Side-chain swaps in a minibinder against a CI repressor domain

The site posed a mixed chemical problem: a binder had to cover hydrophobic side chains on the target's helices, pair with the polar backbone of an adjoining loop, and accommodate charged groups nearby. The target was a bacteriophage CI repressor helix-turn-helix domain-containing protein from Pseudomonadota, possibly a single domain of it. All structures and changes in binding came from a computer model, and none was measured.

Target sequence: MKPNQISLPLEVRPEEVMRKQSLGSAIELCAELGGYALDKTLQQELEVDKAQFSRWQSGTEGIVWPKFVRLMELCGNDAPLLWMLHQRGYDLHSIRRRETETERENRLLREENAALRRVLSGAATA

Starting 66-residue minibinder: METKEERKERALEKIADALSADDIEEAVRLFQEANLDWKEMDEIFEELIKENPDQFHKFIRALMSS

Backbone model:
Amino acid sequence: MKPNQISLPLEVRPEEVMRKQSLGSAIELCAELGGYALDKTLQQELEVDKAQFSRWQSGTEGIVWPKFVRLMELCGNDAPLLWMLHQRGYDLHSIRRRETETERENRLLREENAALRRVLSGAATA
Amino acid sequence: METKEERKERALEKIADALSADDIEEAVRLFQEANLDWKEMDEIFEELIKENPDQFHKFIRALMSS
Repeated sequence: MKPNQISLPLEVRPEEVMRKQSLGSAIELCAELGGYALDKTLQQELEVDKAQFSRWQSGTEGIVWPKFVRLMELCGNDAPLLWMLHQRGYDLHSIRRRETETERENRLLREENAALRRVLSGAATA
Repeated sequence: METKEERKERALEKIADALSADDIEEAVRLFQEANLDWKEMDEIFEELIKENPDQFHKFIRALMSS
């Protein structure tokens, strides 16, 4: 059976991320959550060789943002980015709870208002 | 000739200025244009978090959805 594309990022539990000791282990978590059983498959899709991937995992070479984004997109989660934020003392629960109930309602109302405005302004002949 | 460190610092200044102006979309564009490596990203994140945590939150959420 062909695996389906994940249409939304998987939620990563903060405690799983906080246990990781390195960027490399956070990348491994990212791949595991994304269903990549083999590093080779992920390396091929990232268009990097084994040596470069290994240097990213060990910290000998810094992964650049475009490859970092691609990694998270392929795996369908943001575990390595969350790990980086945790290393800087950012409260991962704050990120997941940053949007309060009021803020969520405002965002949804804003999106609804934008849709209504498009209908009203774009439907002059309809 | 600009060193790698000077290029990083210039990117940080531009991103911080965009965040101060609440121009999150511009801040994201500047970050992506800078083509930063992991260590440079880590240093920039540290500084942006200290300077304006509320604007950084908007910025990081926008980065995560782009």

In the starting model, the binder's second helix lay against target Trp65, and the segment after it followed the target loop around Gly62 and Ile63. Its third and fourth helices covered the target surface that included Leu81, Met84, Leu85, Arg88 and Tyr90. Each mutant was made from the best design so far and compared with it.

1. Swapping binder aspartate 42 to glutamine was predicted to be severely damaging. In the third helix, Asp42 had rested against target Arg88 and formed a salt bridge with it. Glutamine can form hydrogen bonds but carries no charge, so loss of the ion pair was a likely cause, although the mutant could not be placed reliably on the target. Aspartate was retained.

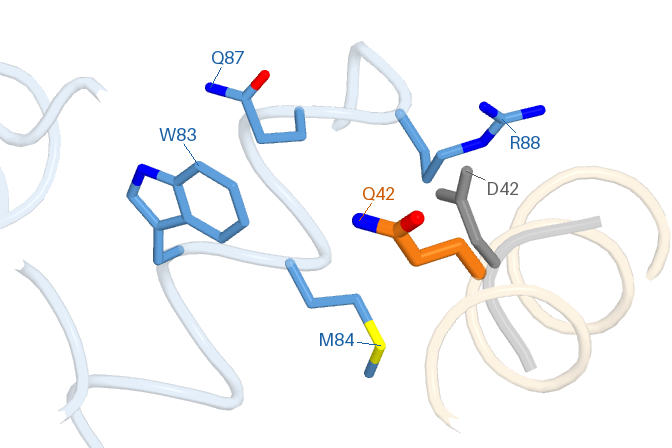
Binder aspartate 42 to glutamine near target Met84, Gln87 and Arg88, with the old side chain in gray, the new one in orange and target residues in blue. Here and below, any dashes link polar atoms that lie close in one sampled model; the text counts only contacts that most of the models share.

2. With binder serine 65 changed to asparagine, predicted binding was essentially unchanged. Neither side chain made a lasting contact with the target from this spot at the end of the fourth helix, which probably explained why one small polar group served as well as another. The swap was not carried forward.

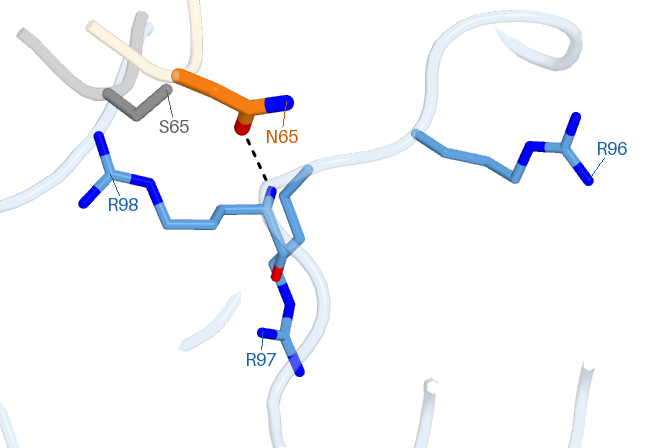
Binder serine 65 to asparagine, shown with target Arg96, Arg97 and Arg98.

3. Changing binder leucine 63 to serine was computed to be unfavorable. Both residues touched target Trp65 from the fourth helix, but serine offers an indole ring much less nonpolar surface and presumably covered it less well. Elsewhere, binder Phe45 lost target Leu85 and gained Trp65, while binder Met64 reached target Met72. Leucine stayed.

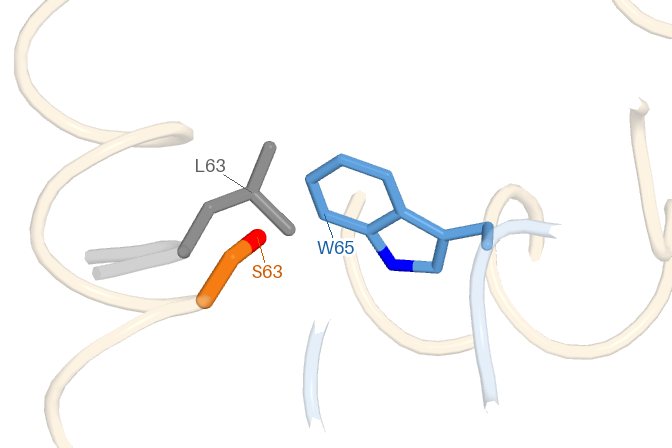
Binder leucine 63 to serine beside target Trp65.

4. A mutant combining binder aspartate 37 to glutamate, tryptophan 38 to histidine and arginine 61 to glutamine was predicted to bind more weakly. The loop residue Asp37 had lain against target Gly62, whereas glutamate only grazed that stretch. In the third helix, His38 kept the backbone hydrogen bond to target Ile63 and the contacts with Leu23 and Met84, but lost those with Gly62 and Trp83. In the fourth, Gln61 traded a marginal approach to target Glu99 for a hydrogen bond to the backbone of Arg96. Looser packing may have outweighed that gain, but no single swap could be blamed, and none was kept.

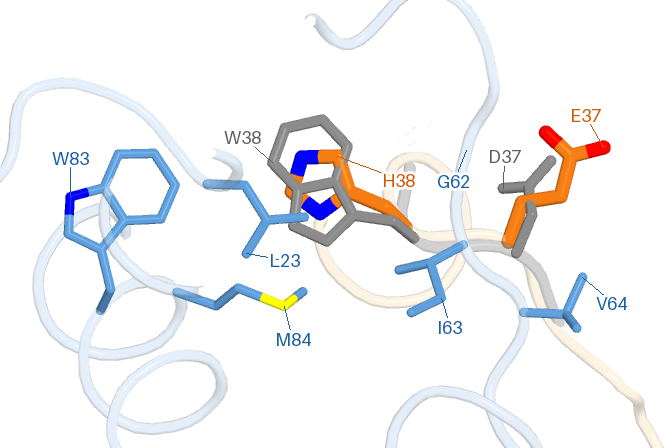
Binder tryptophan 38 to histidine and aspartate 37 to glutamate, with target Leu23, Gly62, Ile63, Trp83 and Met84.

5. The swap of binder leucine 36 to phenylalanine was predicted to be tolerated, with no clear gain. This loop residue held target Trp65 through a hydrogen bond between backbones, which survived the exchange of one hydrophobic side chain for another. A new contact between binder Ile60 and target Tyr90 brought no evident benefit, and leucine remained.

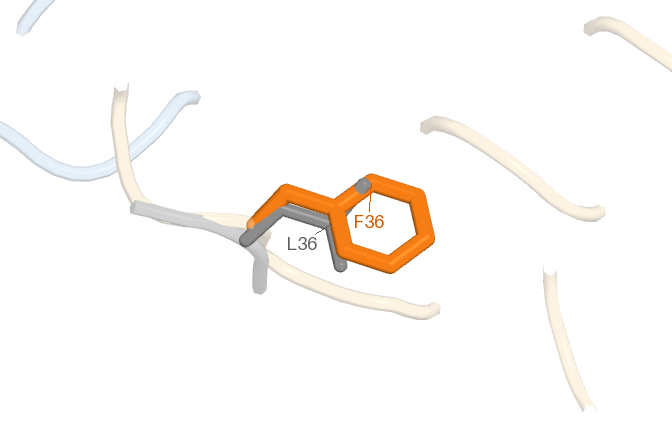
Binder leucine 36 to phenylalanine, with no target residue near enough to be drawn.

6. Changing binder tryptophan 38 to methionine reduced predicted binding. Tryptophan had contacted target Leu23, Gly62, Trp83 and Met84 while its backbone bonded to Ile63. The mutant gave no dependable bound arrangement to inspect, but the result suggested that a flexible hydrophobic chain was not sufficient here. The swap was discarded.

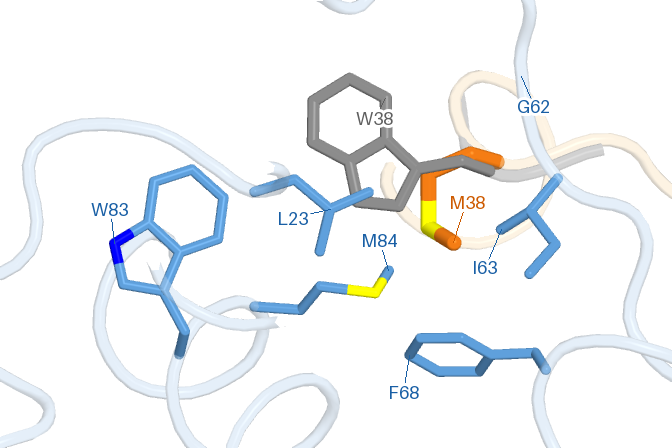
Binder tryptophan 38 to methionine among target Leu23, Ile63, Phe68, Trp83 and Met84.

7. Binder leucine 63 to asparagine was predicted to be damaging and was also dropped. Leucine had leaned on target Trp65, and the mutant's placement was too uncertain to show what replaced that contact. Together with the serine result, this implied that the indole preferred a nonpolar neighbor.

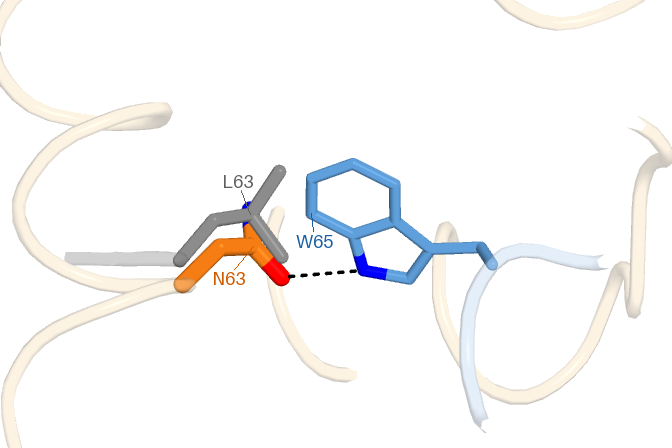
Binder leucine 63 to asparagine beside target Trp65.

8. With binder tryptophan 38 changed to threonine, the mutant was predicted to bind far more tightly and became the best design so far. Threonine gave up target Gly62 and Trp83, kept Leu23 and Met84, and newly nestled against Ile63 and Phe68. The hydrogen bond between backbones persisted, and the threonine hydroxyl now also bonded to the Ile63 backbone. Nearby, binder Asp37 gained contact with target Val64, and binder Lys39 formed hydrogen bonds to the backbone of target Gly59 and Thr60. A compact side chain with both a methyl and a hydroxyl group probably let this whole segment fit the target loop more closely.

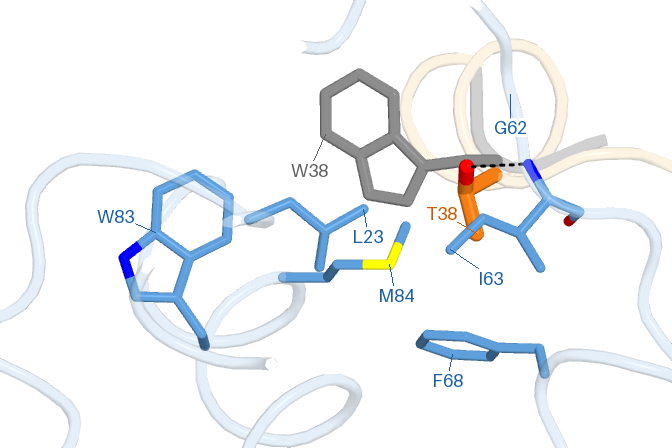
Binder tryptophan 38 to threonine among target Leu23, Ile63, Phe68, Trp83 and Met84.

9. Swapping binder phenylalanine 31 to methionine was computed to be unfavorable. From the second helix, phenylalanine had pressed against target Trp65, whereas methionine found no consistent partner. A rigid aromatic ring apparently suited the indole better than a flexible chain did, and Phe31 was kept.

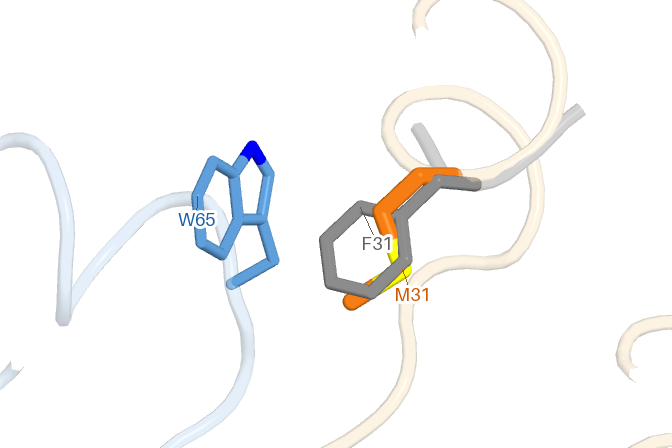
Binder phenylalanine 31 to methionine beside target Trp65.

10. When binder aspartate 37 to asparagine, phenylalanine 56 to tryptophan and arginine 61 to serine were combined, predicted binding was greatly reduced. Asn37 preserved the contacts with target Gly62, Ile63 and Val64. In the fourth helix, Trp56 still met target Tyr90 but no longer Leu85, and Ser61 lost the contact that arginine had by then made with target Arg97. Binder Ile49 also shifted from target Tyr90 to Arg88. The larger ring may have fitted this hydrophobic patch poorly, though its effect was not isolated. All three swaps were rejected.

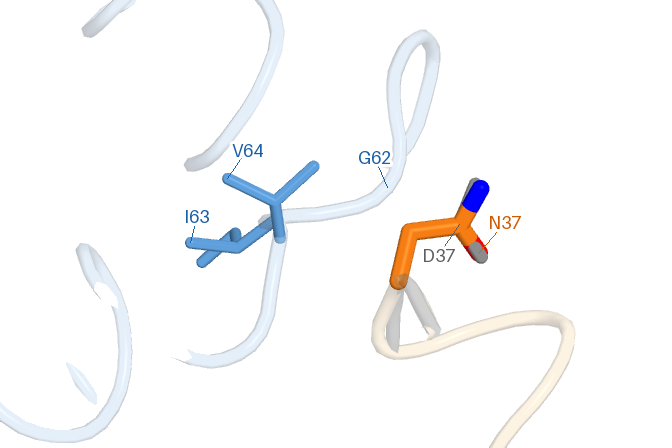
Binder aspartate 37 to asparagine alongside target Gly62, Ile63 and Val64.

11. Together, binder glutamate 46 to lysine, isoleucine 49 to lysine and arginine 61 to glutamine were predicted to be advantageous, and all three entered the best design so far. The local contacts did not explain the gain. In the third helix, Lys46 still lay against target Arg88 but replaced a salt bridge with adjacent positive charges, and Lys49 only skimmed target Tyr90, where isoleucine had packed. Gln61 left target Arg97 and scarcely reached Ser94. Any benefit may have been indirect, since binder Gln32, Asn35 and Ile60 gained contacts with target Trp65, Pro66 and Tyr90, respectively. No individual swap could be credited.

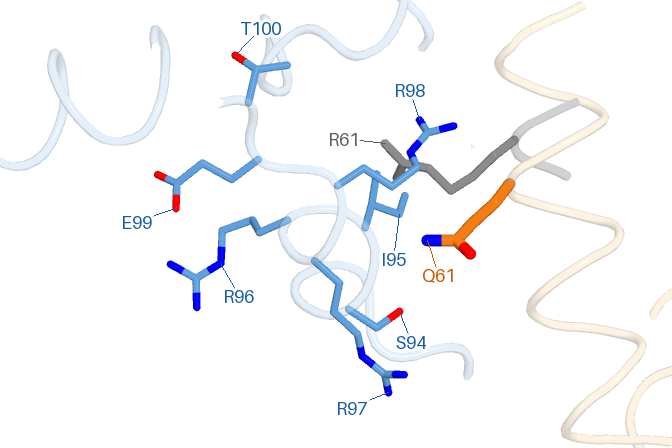
Binder arginine 61 to glutamine beside the target stretch from Ser94 to Thr100.

12. Lengthening binder aspartate 42 to glutamate reduced predicted binding. The charge was conserved, yet the salt bridge to target Arg88 disappeared and glutamate settled against target Met84 instead. Alongside the glutamine result, this suggested that the position needed both a negative charge and the shorter reach of aspartate, which stayed.

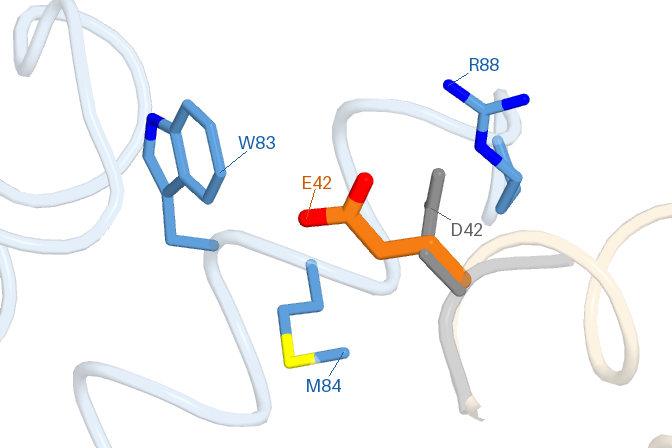
Binder aspartate 42 to glutamate near target Trp83, Met84 and Arg88.

13. The combination of binder phenylalanine 31 to methionine, aspartate 42 to asparagine and isoleucine 60 to leucine was computed to be highly unfavorable and was not adopted. Phe31 had contacted target Trp65, Asp42 had paired with target Arg88, and Ile60 in the fourth helix had covered target Leu85 and Tyr90. No trustworthy complex emerged for the mutant. Met31 had already been unfavorable alone, and removing the charge at position 42 plausibly added to the cost, while the effect of Leu60 remained unknown.

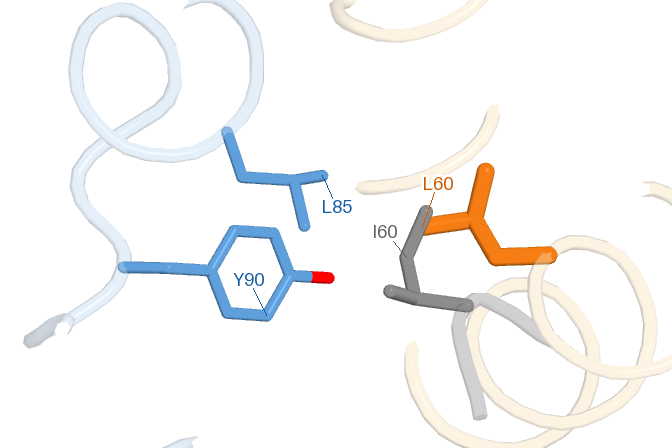
Binder isoleucine 60 to leucine beside target Leu85 and Tyr90.

14. A mutant carrying binder aspartate 37 to glutamate, threonine 38 to histidine and lysine 49 to isoleucine was predicted to bind far more weakly. Glu37 kept target Gly62 but lost Ile63 and Val64. His38 retained the main-chain bond and gained target Gly62, but lacked threonine's hydroxyl bond and its packing against Ile63 and Phe68. Binder Lys39 also let go of target Gly59 and Thr60, while position 49 remained peripheral. Undoing the close fit to the target loop was the likeliest explanation, although the swaps were not separated. None was retained.

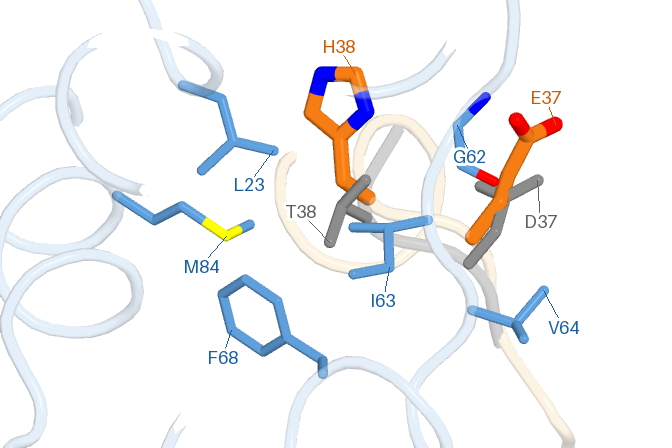
Binder threonine 38 to histidine and aspartate 37 to glutamate, with target Leu23, Gly62, Ile63, Val64, Phe68 and Met84.

15. Binder phenylalanine 31 to methionine, asparagine 35 to aspartate and leucine 36 to serine were jointly predicted to be very damaging. Met31 again failed to hold target Trp65. In the loop, Asp35 left target Pro66 and only brushed Val64, though Ser36 kept the backbone bond to Trp65. Farther away, binder His57 and Ile60 lost target Ser94 and Tyr90, respectively, and binder Phe45 gained Met84. Poorer coverage of target Trp65 and Pro66 probably contributed, and the mutant was set aside.

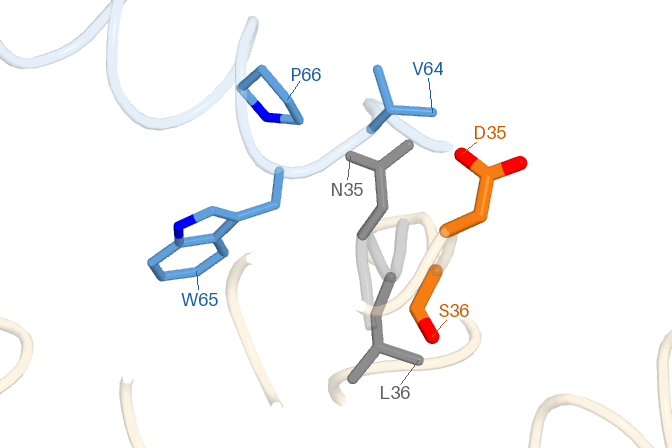
Binder leucine 36 to serine and asparagine 35 to aspartate near target Val64, Trp65 and Pro66.

16. On changing binder leucine 36 to arginine, predicted binding was sharply reduced. The backbone bond to target Trp65 persisted and binder Asp42 gained packing against target Arg88, so the contacts offered no explanation. Because phenylalanine had been tolerated, a hydrophobic side chain here may have supported the binder's own loop. Leucine was kept.

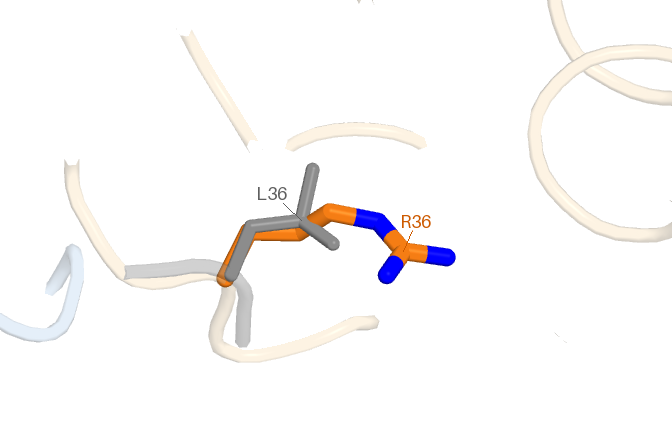
Binder leucine 36 to arginine, with no target residue near enough to be drawn.

The best design overall was mutant 11, which carried tryptophan 38 to threonine, glutamate 46 to lysine, isoleucine 49 to lysine and arginine 61 to glutamine. Its interface was modelled with confidence, and its predicted binding was greatly improved over the start.

Final sequence: METKEERKERALEKIADALSADDIEEAVRLFQEANLDTKEMDEIFKELKKENPDQFHKFIQALMSS

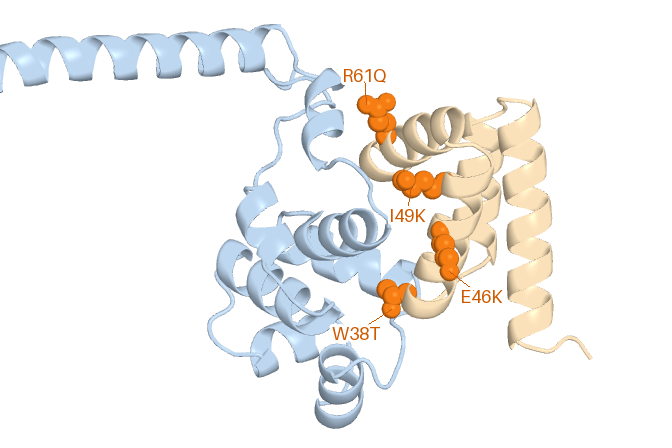
The whole final complex, with the target in pale blue, the binder in pale orange and side chains that differ from the start as orange spheres.

The predictions favored a binder that followed the target loop closely. Threonine at binder position 38 gave the clearest gain, combining compact packing with a hydroxyl bond to the backbone of target Ile63, flanked by binder Asp37 and Lys39. Target Trp65 was best served by an aromatic ring at binder position 31 and a nonpolar side chain at 63, and target Arg88 by the short acid at 42. Binder Met41, Phe45, Phe56, Ile60 and Met64 covered the remaining hydrophobic surface, although none was varied alone. Lys46, Lys49 and Gln61 were favored only as a set. The predictions argued against methionine at binder positions 31 or 38, small polar residues at 63, a longer or neutral side chain at 42, and arginine in place of a hydrophobic residue at 36.